The target is a cyclophilin-like domain-containing protein from Gammaproteobacteria, or possibly one domain of it.

Target sequence: MTAQTKINIAIAGQNVHVALDDTPAARAFIAQLPLTLRFEDYGTTEKISYLPNKLTTEGEPPGYTPVTGDFSYYAPWGNIAVFLKDFSYSRGLVRLGHIESGLEVMNQKGEHEGIVTLLK

The site spans strands and loops. It mixes aromatic residues (Y42, Y50, Y74, W77, F83, F87) with acidic ones (E40, D41, E46) and basic ones (K85, R91, K109), around a short loop at G43 and T44. The starting design, a 67-residue minibinder, faced it with its second and third helices.

Starting design: MTEEERRARVESLLRIVEKLAEKYADAESVSLRRAGRLARQELTDDDIERYANHINAYAKEVGWREQ

Predicted starting complex, target first:
Amino acid sequence: MTAQTKINIAIAGQNVHVALDDTPAARAFIAQLPLTLRFEDYGTTEKISYLPNKLTTEGEPPGYTPVTGDFSYYAPWGNIAVFLKDFSYSRGLVRLGHIESGLEVMNQKGEHEGIVTLLK
Amino acid sequence: MTEEERRARVESLLRIVEKLAEKYADAESVSLRRAGRLARQELTDDDIERYANHINAYAKEVGWREQ
Repeated sequence: MTAQTKINIAIAGQNVHVALDDTPAARAFIAQLPLTLRFEDYGTTEKISYLPNKLTTEGEPPGYTPVTGDFSYYAPWGNIAVFLKDFSYSRGLVRLGHIESGLEVMNQKGEHEGIVTLLK
Repeated sequence: MTEEERRARVESLLRIVEKLAEKYADAESVSLRRAGRLARQELTDDDIERYANHINAYAKEVGWREQ
């Protein structure tokens, strides 16, 4: 198996493509798709969206230091976190993947509804 | 931290966030205020530190200095 799993987030006719890691948490996220998620600002650093169901984080590192474009999950609150900027080490943060294109679509202020689907 | 220390820490962070949201009234500061108002005293030390880091990142971005 050589193909990386990818997803699309459609926001107001624009697209964000995310390449997902091959991890238990990312697979758990994929299993919930398709989803309609509301992304909202969290400070200047993140767009966040609370998931309807928590993901397993079994086997994941206790935390990590995110970089701009990371598509992550913050387990204690149960939210997707899209990083618009680098941020400090965060315990409880699990990387699911990284945005390949369309970060600028996420980087628009305010709340945005995104339809998340698996790409073929 | 003890429960009392956590409570005091959260209250201190909320006071800062309230000032930031009042002064700048942008989506970013309002989002931090919302998170802090919804926070419960049952937040872990790690949750509180992460919240503090987000507040500090915002404050640095806008040039805020505590007076």

All structures and binding changes here were computed by a structure prediction model, not measured. Each candidate was compared with the baseline, the best design up to that point, and every substitution was in the binder.

## Candidate 1: N53Q

N53Q, in helix 3, left predicted binding about the same. Like asparagine, the longer glutamine lay against the target's F87 and hydrogen-bonded to its S88. Elsewhere, binder E61 gained a hydrogen bond to target T44, while binder H54 lost touch with target T45. The baseline kept N53.

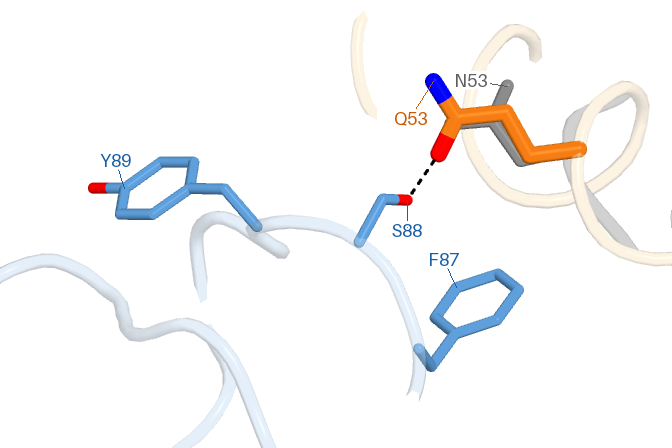
N53Q near the target's F87, S88 and Y89, with the old side chain in gray, the new one in orange and target residues in blue. The close-ups each come from a single predicted structure, whose polar contacts are dashed; some don't hold up in repeat predictions, and the text doesn't count them.

## Candidate 2: E28L, D46E and E61M

Together, E28L, D46E and E61M were predicted to weaken binding. The original residues, E28 in helix 2 and the other two in helix 3, formed salt bridges with the target's K109, R91 and K85, respectively. The model could not place the variant reliably. Removing two of those negative charges may have hurt, but no single substitution could be blamed, and none was kept.

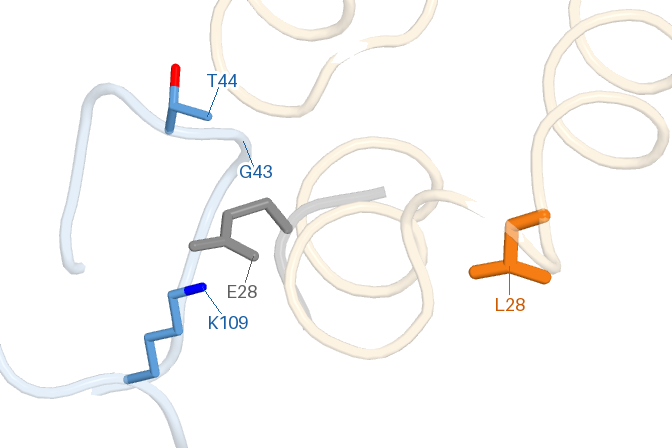
E28L beside the target's G43, T44 and K109, with the variant laid onto the earlier design's pose.

## Candidate 3: S31D

Predicted affinity fell with S31D. This helix 2 serine had hydrogen-bonded to the backbone of the target's D41 and G43. The variant's position was uncertain, but aspartate normally cannot donate a hydrogen bond as serine does, and its charge would probably repel D41. Serine stayed.

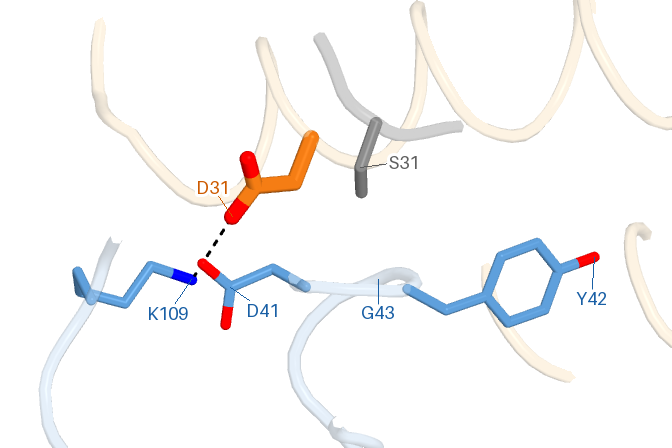
S31D with the target's D41, Y42, G43 and K109.

## Candidate 4: R50E

R50E, in helix 3, was predicted to bind worse. Arginine had formed a salt bridge with the target's E46 and rested against its Y74. No dependable binding arrangement emerged for glutamate, which would replace an attraction to E46 with a repulsion. It was dropped.

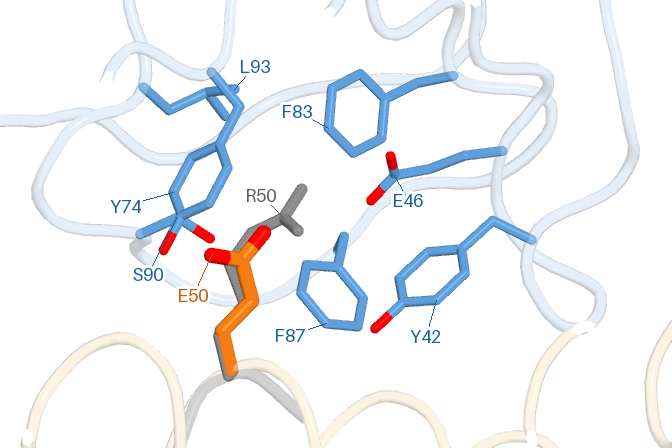
R50E among target residues including E46, Y74 and F83, with the variant superimposed on the earlier pose.

## Candidate 5: R50Q

R50Q also lowered predicted affinity and left the placement unresolved. Glutamine is neutral, so repulsion alone could not explain both results. More likely, the position needed arginine's positive charge and reach toward the target's E46 and Y74. R50 remained.

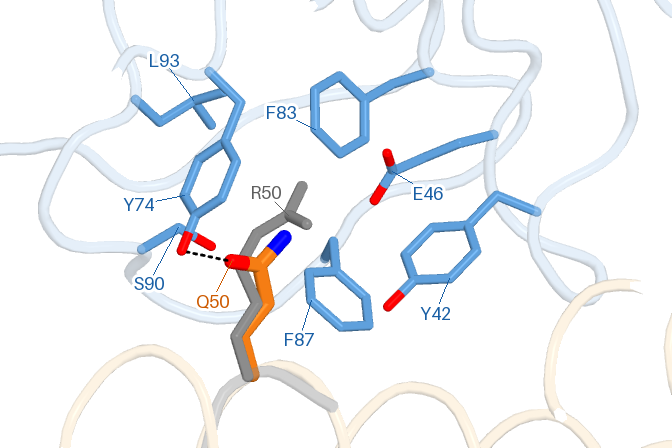
R50Q with surrounding target residues, including E46, Y74 and F83.

## Candidate 6: R34Y

R34Y, in helix 2, was predicted to weaken binding and was set aside. Tyrosine could not reproduce arginine's salt bridge with the target's E40. Without a trustworthy model of the complex, however, it was unclear whether that loss was the cause.

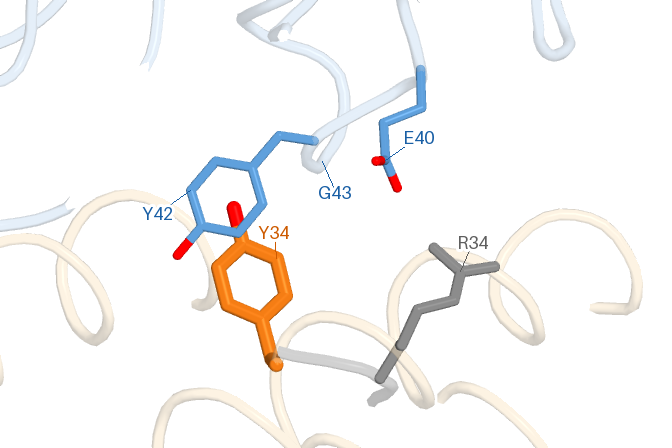
R34Y near the target's E40, Y42 and G43, with the variant overlaid on the earlier pose.

## Candidate 7: R65E

With R65E, predicted affinity rose. Neither residue at this loop position near the binder's end touched the target consistently. Elsewhere, binder L38 gained contact with target W77, and binder H54 lost contact with target T45. The contacts did not clearly explain the gain, so the effect may have been indirect. R65E entered the baseline.

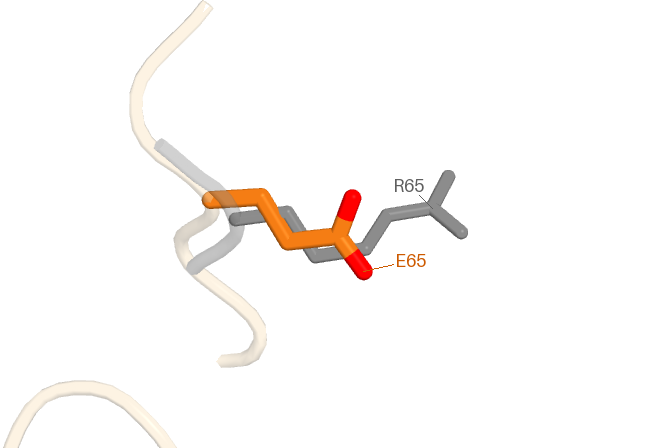
R65E, with no target residue close enough to be drawn.

## Candidate 8: E61A

E61A was predicted to bind worse. The helix 3 glutamate had leaned on the target's T44 and paired with its K85, and the alanine variant could not be positioned with confidence. Alanine lacks both charge and length, either of which may have mattered. The baseline retained E61.

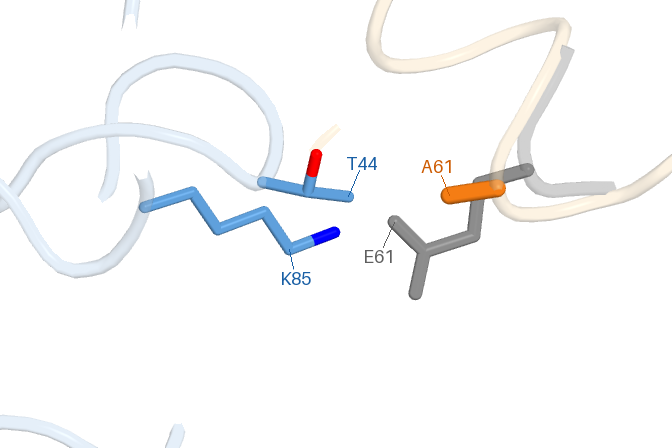
E61A beside the target's T44 and K85.

## Candidate 9: L38R, N53A and A59K

The combination of L38R, N53A and A59K was predicted to strengthen binding. In helix 2, arginine preserved leucine's contacts with the target's Y50 and W77 and added a hydrogen bond to the W77 backbone. Its long chain and flat, charged tip are generally well suited to aromatic neighbors.

In helix 3, A53 still touched target F87 but gave up the hydrogen bond to target S88, while position 59 made no lasting contact before or after. Binder S31 also lost its bond to the target's D41 backbone. All three substitutions were carried forward, though their contributions could not be separated.

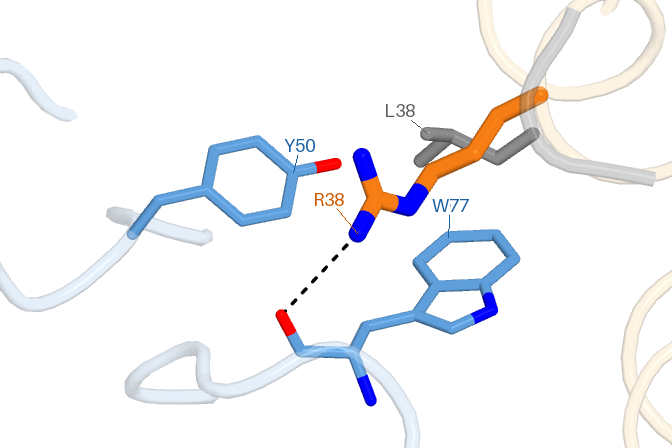
L38R with the target's Y50 and W77.

## Candidate 10: A57E

A57E made essentially no difference to predicted affinity. The helix 3 alanine had only grazed the target's T44 and T45, whereas glutamate reached its F87. That contact brought no evident benefit, and the baseline stood.

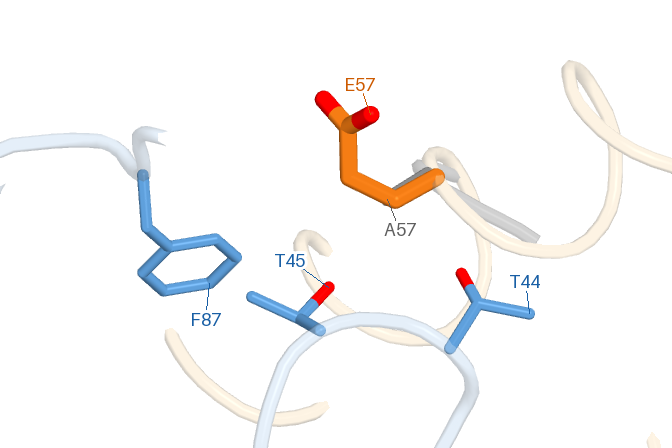
A57E near the target's T44, T45 and F87.

## Candidate 11: A39I

A39I was predicted to bind far better. Alanine at this helix 2 position had made no consistent contact, but isoleucine settled against the target's W77. The larger, branched side chain probably buried more of tryptophan's broad hydrophobic face, right beside binder R38. It joined the baseline.

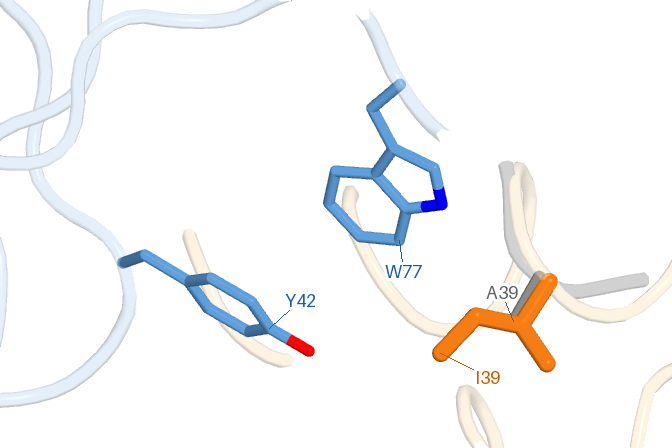
A39I with the target's Y42 and W77.

## Candidate 12: S31Y, R38A and H54Q

Predicted affinity fell sharply with S31Y, R38A and H54Q. Serine had hydrogen-bonded to the target's G43 backbone, and arginine had lain against its Y50 and W77. The helix 3 histidine had touched target Y42 and F87 while hydrogen-bonding to target E46. The variant had no reliable placement. Crowding at position 31 and lost aromatic contacts at 38 and 54 were all plausible causes, and the set was discarded.

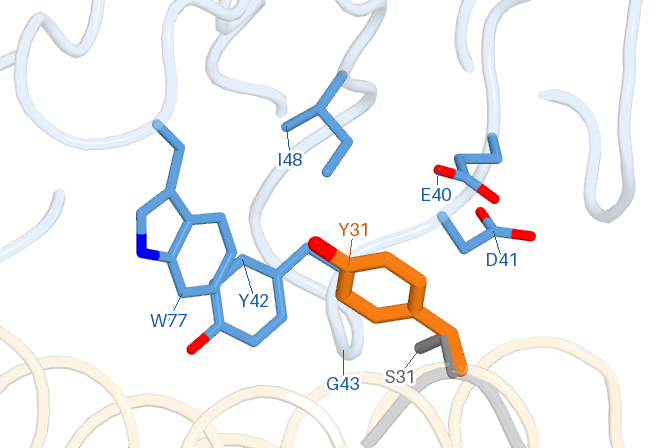
S31Y among target residues including D41, Y42 and G43, with the variant laid over the earlier pose.

## Candidate 13: R34M, D46P and Y58V

R34M, D46P and Y58V together were predicted to weaken binding greatly. Methionine lost the salt bridge to the target's E40. Proline still touched target R91 but could not pair with its charge, and may have strained helix 3. Farther along that helix, valine contacted target G43, where tyrosine had met target T44. The damage could not be pinned on one change, and none was adopted.

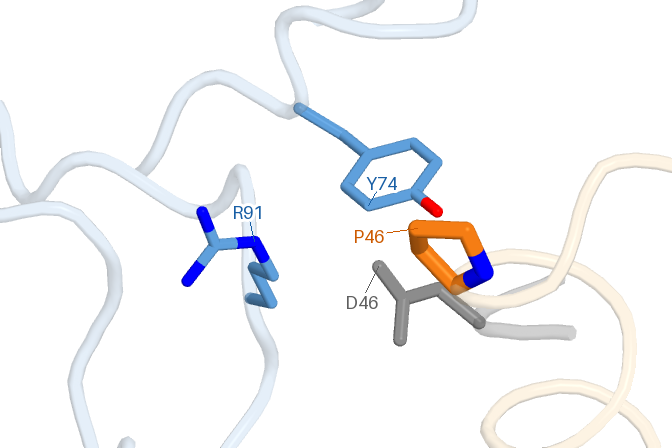
D46P beside the target's Y74 and R91.

## Candidate 14: R34W

R34W left predicted binding roughly unchanged, although tryptophan lost the salt bridge to the target's E40 and made no persistent contact in its place. That bridge therefore seemed dispensable in this baseline. Tyrosine had been tried in an earlier design, and the contacts did not explain why it fared differently. R34 stayed.

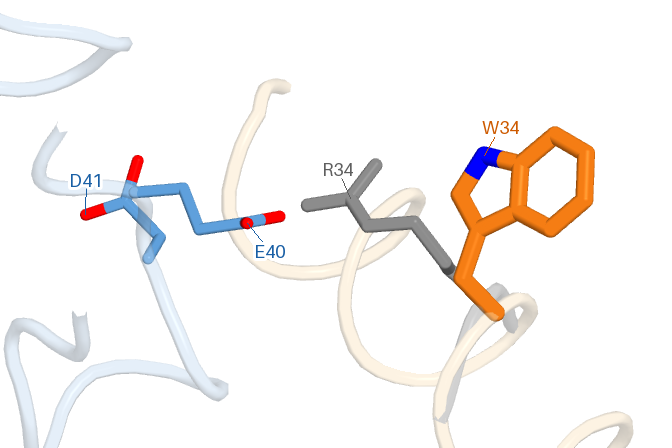
R34W near the target's E40 and D41.

## Candidate 15: R38F

R38F was predicted to bind far worse. Phenylalanine touched the target's Y50 and W77 just as arginine had, so the contacts alone did not account for the drop. A rigid ring may have fitted less well than the more flexible leucine or arginine, and it lacked arginine's charge and capacity for hydrogen bonding. Arginine was retained.

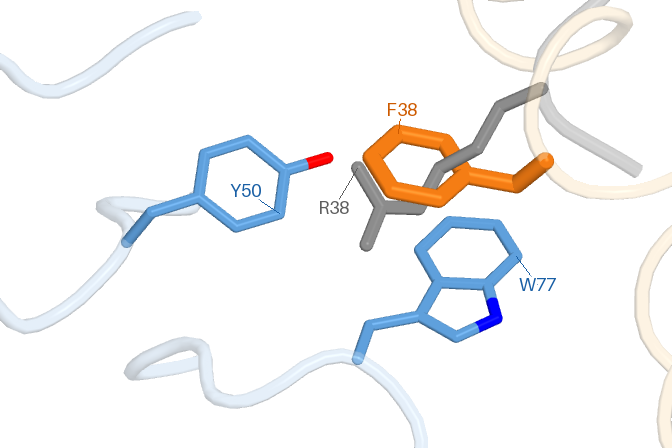
R38F with the target's Y50 and W77.

## Candidate 16: A57E

Tried again, now alongside I39, A57E raised predicted affinity. This time glutamate, like alanine, only brushed the target's T44 and T45, while binder H54 gained closer contact with target E46. The benefit may have been indirect and, given its earlier neutral result, dependent on context. It was kept.

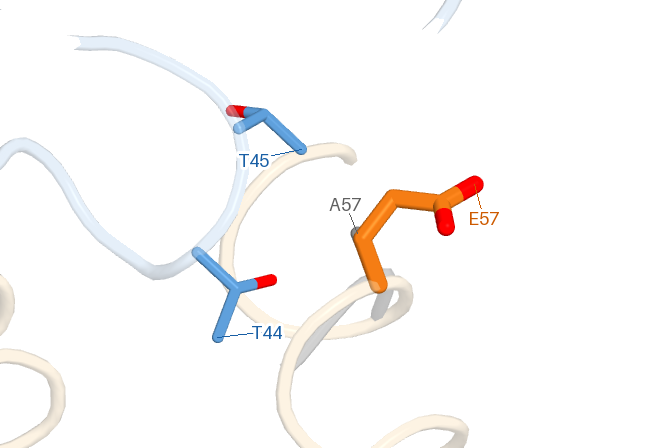
A57E beside the target's T44 and T45.

## The final design

Candidate 16 was the best overall, carrying L38R, A39I, N53A, A57E, A59K and R65E. It was predicted to bind far better than the start, with a confidently modelled interface.

Final design: MTEEERRARVESLLRIVEKLAEKYADAESVSLRRAGRRIRQELTDDDIERYAAHINEYKKEVGWEEQ

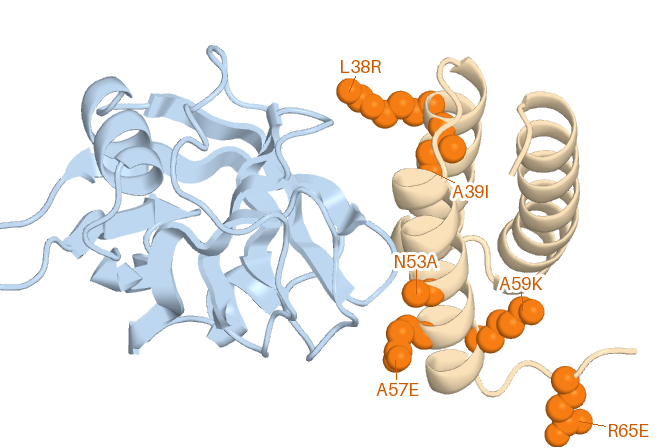
The final complex, with the target in pale blue, the binder in pale orange and side chains that differ from the start as orange spheres.

## What this target wants

On binder helix 2, the predictions favored a branched hydrophobic residue at 39 against the target's W77, the largest single gain. They preferred arginine to phenylalanine at 38, beside target Y50 and W77, and serine to aspartate at 31, against the target backbone. Binder L32 and A35 supplied nonpolar contacts with target Y42.

On helix 3, they favored arginine at 50 for the target's E46 and glutamate at 61 for its K85. The final model also paired binder E28 and D46 with target K109 and R91, used binder D47 to hydrogen-bond to target Y74 and W77, and set binder H54 among target Y42, T45, E46 and F87. None of those four was tested alone. Binder positions 53 and 57 tolerated alternatives, while 34 gave mixed results.

The predictions argued against acids at binder positions 31 and 50, removing the charge at 50 or 61, and assuming that an aromatic patch calls for another ring. Overall, they favored preserving the charge pairs with the target's E46 and K85 while covering its W77 with a well-fitting hydrophobic side chain.